Side-chain replacements in a minibinder against a putative nitroreductase

The target, a putative TM nitroreductase from Eubacteriales (possibly one domain of it), has the sequence: MTLYEAIYVRKTTRNFSMEPVRGELISSILEYEEELIPYNPDIQTKIEIIGNQDAKARLKGLLTVNAPYYLVLYSEKKEGCFLNAGYMMEQMALYLNSRGIGVYCLRNVHAKKGYDINENLHDLIILAFGLPKTELYKTAYSAKRLELSELCTFKSEIGSSMKAILEAARLAPSNMNLQPWRFVVYDNRVHVFMKKPPVANALLQHMAEFDIGMMLSHIMIAAEDMWIDISIKKLENINSKSIPNNAYVTSIALK

The starting design, a helical minibinder of 89 residues, has the sequence: SSLAEELKEAFKEYDEVIEDDPETNQSFLKNLQFITLVFSKDPKKAAEKYKELEEKAKGMNKEEVKEAAKEYLKELFPEDPEVQELVKQ

Predicted starting complex, target first:
Amino acid sequence: MTLYEAIYVRKTTRNFSMEPVRGELISSILEYEEELIPYNPDIQTKIEIIGNQDAKARLKGLLTVNAPYYLVLYSEKKEGCFLNAGYMMEQMALYLNSRGIGVYCLRNVHAKKGYDINENLHDLIILAFGLPKTELYKTAYSAKRLELSELCTFKSEIGSSMKAILEAARLAPSNMNLQPWRFVVYDNRVHVFMKKPPVANALLQHMAEFDIGMMLSHIMIAAEDMWIDISIKKLENINSKSIPNNAYVTSIALK
Amino acid sequence: SSLAEELKEAFKEYDEVIEDDPETNQSFLKNLQFITLVFSKDPKKAAEKYKELEEKAKGMNKEEVKEAAKEYLKELFPEDPEVQELVKQ
């Protein structure tokens, strides 16, 4: 199963078998870490896998999901780190799902660093993973997502390539299903906006940035699967007057 | 409503965790902060009331934290019958 295919069928797993996955899978996850495409390659990151036997000592907070493994993304804390984390970790989650492995994104849990994790790196996100006890893939039901007509302001008619990319974006997961992304769409480019939090608050901002990162990874994955060359670049002359209460994030051009 | 569903899940998650320590209690309160700031009709008031809750909850055990959180929710959502039912429990 490709990452693009997984976008359309994956379900969150909450109940895990405690049986170990094969060692080849653990090795492939560590190799895939090197294949993760960062949104911002200037932000240092590191992944660590924690076995369940170490979870009580290493993981603190609301750890309500019992899984054989936990995957931690550590990152520098600097501008854009949450968006970068969402971009990278959604690739990892889809990779695991494509291999028949269940994934649950933990909230409100943090990890004590291992001794080999640099002091400047902080845990930003943790995934629980393992063999699912429930259906890994959708049979007929999916979480409700806003329609493209609700997410997009169309300035042009669009072709099948742009529609497929936007559909993949629409299907991205988000905290509390808030779907904080909005689009201004032309035939060969899209300007990406993030809904502003209702109040100035770091937690709300960081969660929305993480969600935007996950959504942007869906666009990249769809473009790669369809052999569409895209460029992602923050332009200087984009304003939000036509889409109030939204902050400009970046633009995507289909070449 | 999505508010009541999120709050019920937050309390359920907190009840399921055996640990009664500052990290667990802070994680629960941070989760409530996120939910209440998203759903409040007056998010600035919600943010102010949350700061009061966070300060009040320092040194509390899990049961005391839950009671303080219920009072906070009662104040923020007085006209939401699902929230009012939740805080009665």

The site on the target is mostly loop: R14, the stretch from K60 to T64, N108 and H110, M176 and L178, and P198 to N201. A helix adds the hydrophobic side chains of L203, L204 and M207. The starting binder meets this surface chiefly through its second helix, where S27 and N31 lie against target N108, and F34, L37, V38 and F39 face the nonpolar region around target M176 and L204. Its first and third helices supply further contacts.

All structures and binding outcomes here are computed, not measured, and may be mistaken. Each trial makes its replacements in the best design so far, called the reference, and is compared with it.

Trial 1 makes E6->V/S27->Y/P43->E, and the prediction suggests far poorer binding. In the reference, binder E6 rests on target M176, P43 on target P198 and V199, and S27 fits against target L62 and N108, hydrogen bonding to the backbone of the latter. The variant cannot be placed reliably, so its contacts are unknown. A tyrosine may be too large for the serine's space, and a glutamate may suit the nonpolar neighbours of position 43 badly, but the effects cannot be separated.

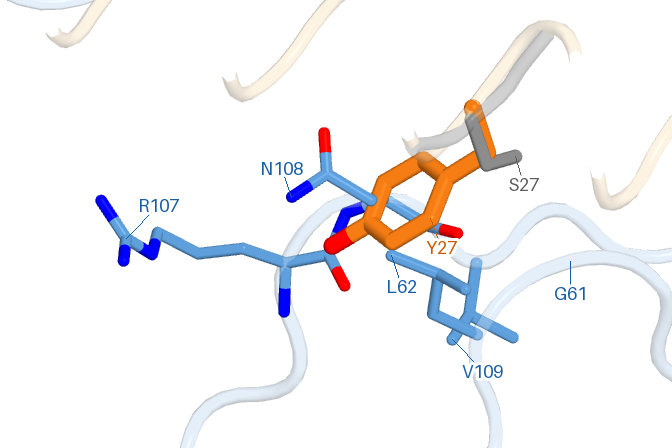
S27->Y, with the variant laid onto the earlier pose near target G61, L62 and N108; in the close-ups, old side chains are gray, new ones orange and target residues blue. Each close-up shows one of several predicted models, with close polar atoms joined by dashes; only those that persist from model to model count as bonds in the text.

In trial 2, variant F34->S/K44->R behaves in the model as a severely compromised binder. Binder F34 spans target N175, M176, L203, L204 and M207, whereas serine reaches only M207. Binder F39 also leaves target M176, although E13 gains a salt bridge to target R14. Position 44 only grazes target V199 as either lysine or arginine, so the likelier cause is the hydrophobic surface left uncovered at 34.

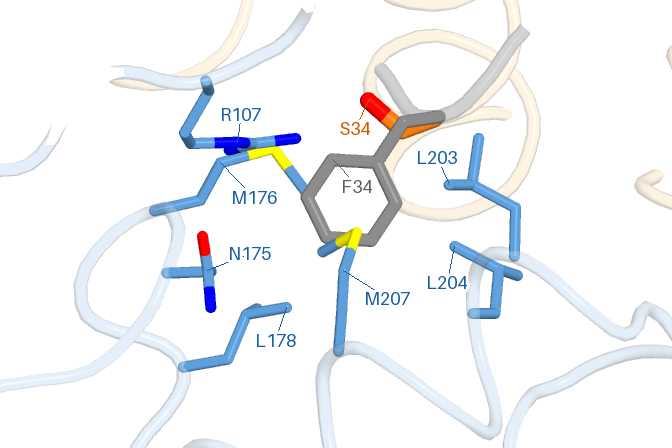
F34->S beside target N175, M176, L203, L204 and M207.

Trial 3 introduces S27->A/N31->T/P81->K, which is predicted to be a stronger binder than the reference. Alanine at 27 gives up the backbone hydrogen bond but lies against target G61 as well as L62 and N108. Threonine at 31 forms a hydrogen bond with target N108, which the asparagine only touched. Position 81, in the fifth helix, makes no lasting target contact in either form. A closer fit around N108 is a plausible explanation, though no replacement is tested alone. All three are carried forward in the new reference.

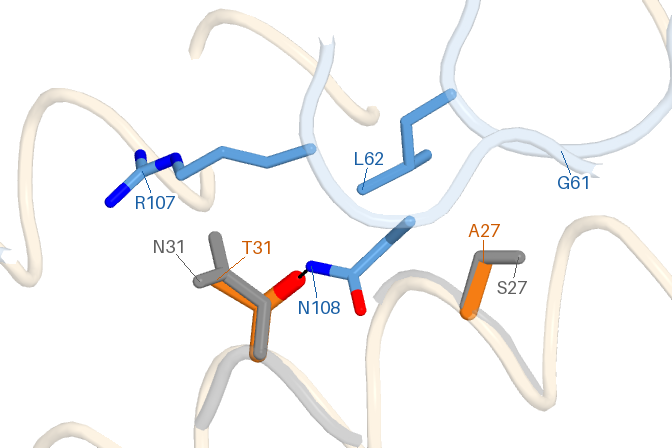
S27->A/N31->T beside target G61, L62 and N108.

In trial 4, E6->R/E23->L/F28->A amounts to a predicted loss for binding. Binder E6, which in this reference forms a salt bridge with target R107, becomes a residue of like charge that keeps only the contact with M176. Leucine at 23 drops the glutamate's contact with target K60, while alanine at 28 settles against target L62. The first helix also changes partners: E9 trades its salt bridge to target R14 for contact with L63, and E13 moves from target T64 to L62 and the backbone of L63. The neighbouring V17 leaves target L62. Removing two acidic residues near basic target side chains probably contributes to the decline.

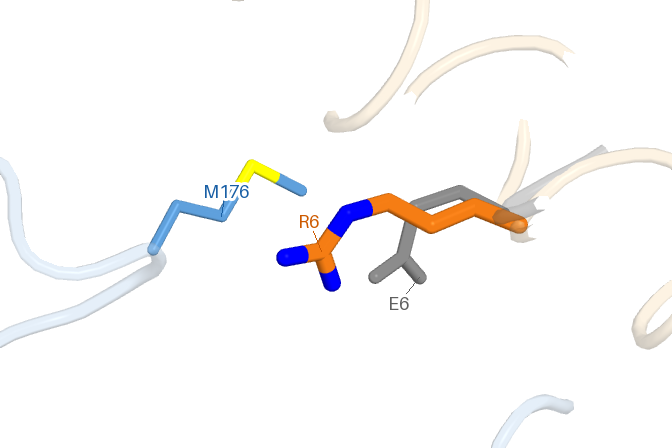
E6->R near target M176, with the old binder laid onto the new pose.

Trial 5 tests E9->Y/Y14->Q/F39->L, and computationally this binder compares unfavorably with the reference. Tyrosine at 9 lies against target R14 and hydrogen bonds to it, but cannot supply the glutamate's opposite charge. Binder position 14 stays at the margin of target L62, and leucine at 39 still meets target M176. The lost salt bridge is the clearest change, although the two smaller side chains could also weaken the binder's own packing.

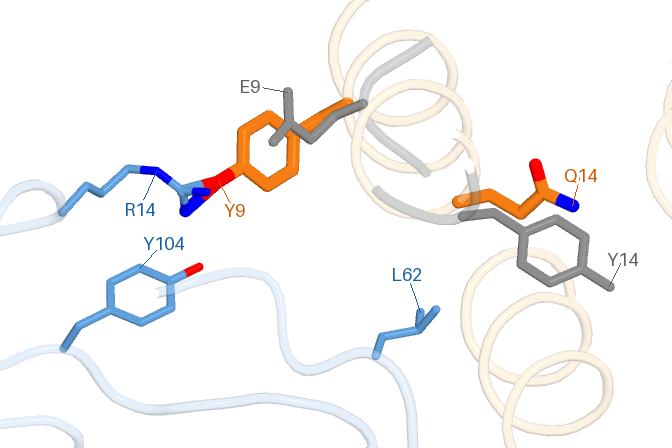
E9->Y/Y14->Q near target R14, L62 and Y104.

Trial 6 evaluates E13->L/Q33->M/I35->V, which is predicted to hurt binding. Leucine at 13 keeps the contact with target T64. Methionine at 33 packs against target L203, where glutamine only skirted N201 and L203, and valine at 35 engages target M176 more than isoleucine did. These contacts do not explain the decline, but they show that extra nonpolar contact need not improve a prediction.

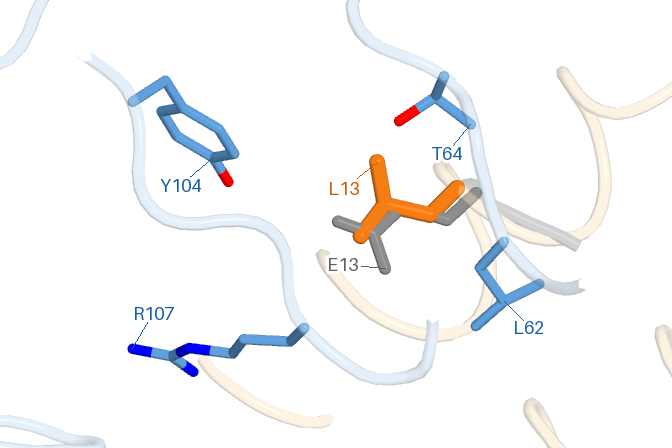
E13->L near target T64, L62 and R107.

For trial 7, modelling A27->S/T31->K suggests essentially unchanged binding. Serine at 27 recovers the hydrogen bond to the backbone of target N108 and leaves L62. Lysine at 31 loses the threonine's hydrogen bond but lies along both L62 and N108. Binder Y14 and Q33 also gain contacts, with target L62 and L203 respectively. One hydrogen bond to N108 thus appears to substitute for another, and the reference retains A27 and T31.

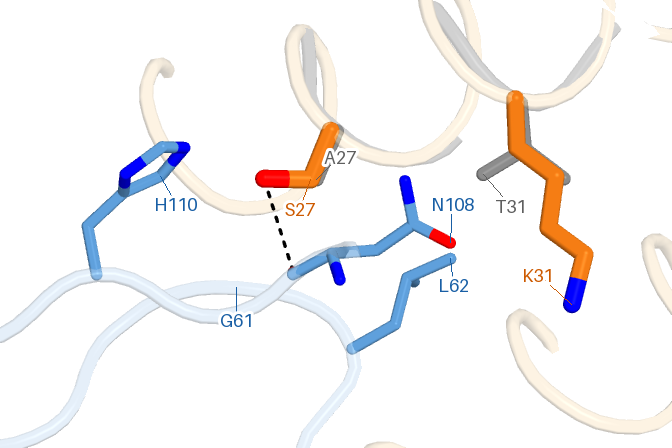
A27->S/T31->K beside target G61, L62, N108 and H110.

In trial 8, variant F34->N/L37->N is modelled as a much weaker binder. In the reference, binder F34 covers the patch running from target N175, M176 and L178 to L203, L204 and M207, while L37 adjoins it on target V199, N201 and L204. The variant has no dependable pose. Burying two amides against a largely nonpolar surface would cost them their hydrogen bonds to water with little in return, which may explain the result.

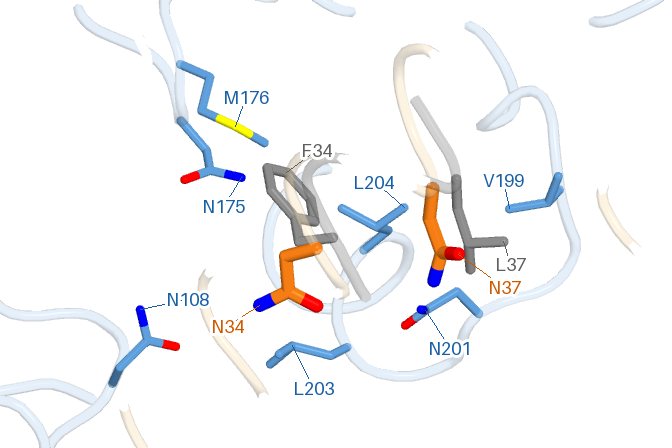
F34->N/L37->N near target M176, V199, N201, L203 and L204.

Trial 9 makes E13->D/A27->H, and against the reference this variant is expected to be by far the weaker binder. Aspartate at 13 still touches target T64. Histidine at 27 keeps all of the alanine's partners, adds target H110 and hydrogen bonds to the backbone of N108. The contacts alone therefore give no reason for the loss. One inference, consistent with the tyrosine in trial 1, is that a ring crowds the space between target G61, L62 and N108.

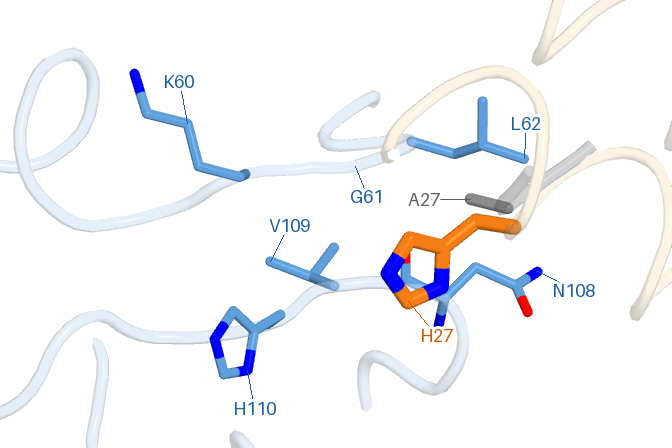
A27->H among target G61, L62, N108 and H110.

In trial 10, A27->R/F28->M/K30->I represents a large predicted loss for binding. Arginine at 27 hydrogen bonds to target H110 and stays on N108, but no longer touches G61 or L62. Methionine at 28 remains peripheral to target L62, and isoleucine at 30 makes firmer contact with target L203 than lysine did. A bulky residue at 27 again accompanies a steep decline, so size is the suspected cause, though the other replacements may share in it.

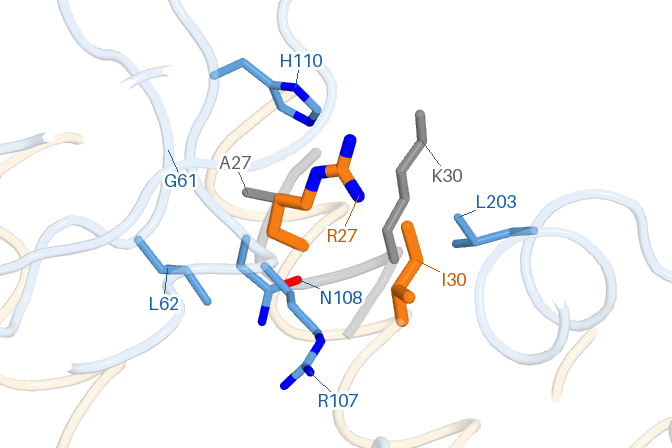
A27->R/K30->I near target G61, L62, N108, H110 and L203.

Trial 11 introduces T31->V/F34->H, and the computed binding compares very unfavorably with that of the reference. Valine has the shape of threonine without the hydroxyl, so position 31 touches target N108 but cannot hydrogen bond to it. Histidine at 34 keeps most of the phenylalanine's contacts, losing target L178 and adding a hydrogen bond to N175. That bond may not repay the cost of placing a polar ring among leucines and methionines, and the lost bond at 31 may add to the penalty.

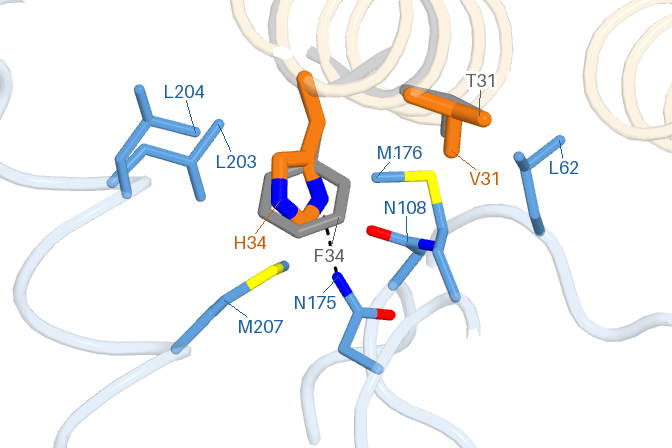
T31->V/F34->H beside target N108, N175, M176, L203, L204 and M207.

Trial 12 evaluates F34->I/A47->L, which is predicted to help binding. Isoleucine at 34 relinquishes target N175, M176 and L178 but keeps L203, L204 and M207. Leucine at 47, in the third helix, just reaches target V199, A200 and N201, where alanine had no stable contact. Binder K30 now rests on target L203, and Q33 hydrogen bonds to target N201. The smaller, still hydrophobic residue at 34 may let the second helix sit closer to this side of the site, though L47 could also be responsible. Both replacements enter the new reference.

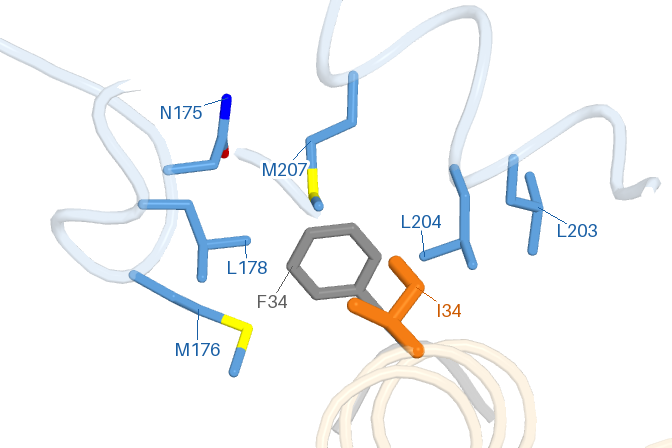
F34->I beside target M176, L203, L204 and M207.

For trial 13, the prediction for E13->D/P43->G suggests little change in binding. Aspartate at 13 preserves the contact with target T64. Glycine at 43 leaves target P198 and only brushes V199, and the new contacts of binder K30 and Q33 disappear, apparently at little cost. The tolerance of D13 here also points to H27 as the main liability in trial 9, although the references differ. Neither replacement is retained.

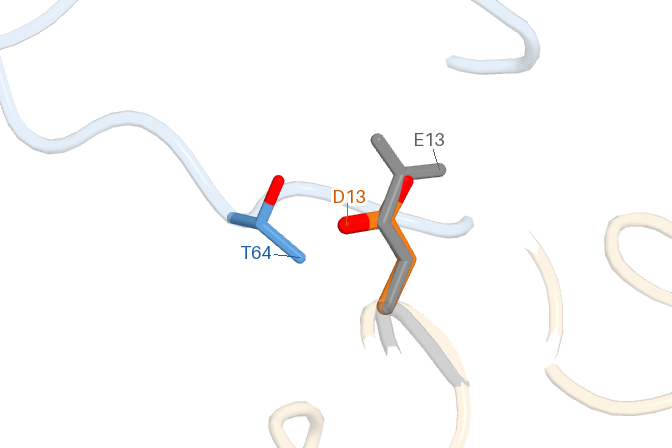
E13->D beside target T64.

In trial 14, variant T24->N/F39->V behaves in the model as a badly compromised binder. Threonine at 24 hardly reaches target G61 and L62, whereas asparagine lies against G61 and hydrogen bonds to its backbone. Valine at 39, however, loses the phenylalanine's contact with target M176. Binder E6 also leaves M176, Q33 loses its bond to target N201, and I34 separates from target L204. Such scattered losses suggest that the binder is seated differently, through a missing support at 39, a new constraint at 24, or both.

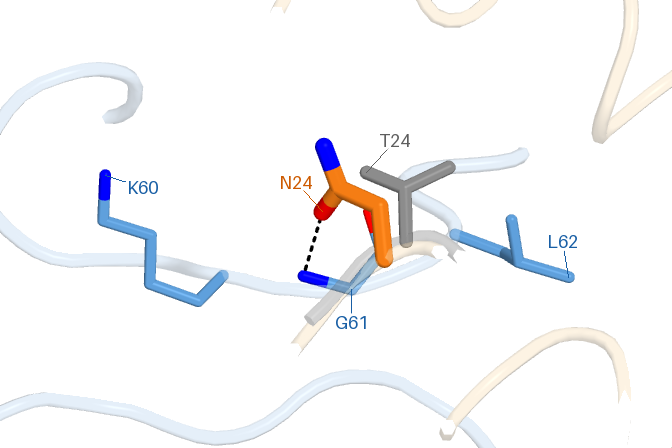
T24->N beside target K60, G61 and L62.

The best design overall is that of trial 12, carrying S27->A/N31->T/F34->I/A47->L/P81->K. It is predicted to bind far better than the start, and its interface is modelled with confidence. Its sequence is: SSLAEELKEAFKEYDEVIEDDPETNQAFLKTLQIITLVFSKDPKKALEKYKELEEKAKGMNKEEVKEAAKEYLKELFPEDKEVQELVKQ

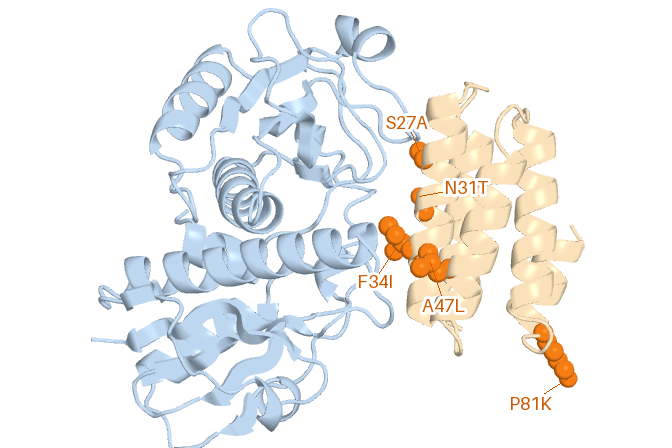
The final complex, with the target in pale blue, the binder in pale orange and the side chains that differ from the start as orange spheres.

The predictions favor a binder whose second helix carries the interface, with a hydrophobic residue at 34 against target L203, L204 and M207. Isoleucine and phenylalanine both serve, while every variant with serine, asparagine or histidine there fares far worse. The favored designs surround it with nonpolar side chains: L37 on target V199 and L204, V38 on M176 and L178, and a large residue at 39 on M176.

Beside target G61, L62 and N108, the models prefer a small residue at 27, alanine or serine, together with a hydrogen bond to N108 from either position 27 or 31. Tyrosine, histidine and arginine at 27 appear best avoided, even where they add hydrogen bonds. At the rim, the predictions lean toward keeping acidic residues at 6, 9, 13 and 23, near target R107, R14, T64 and K60. Because every trial combines replacements, these preferences remain inferences, best supported at positions 27 and 34.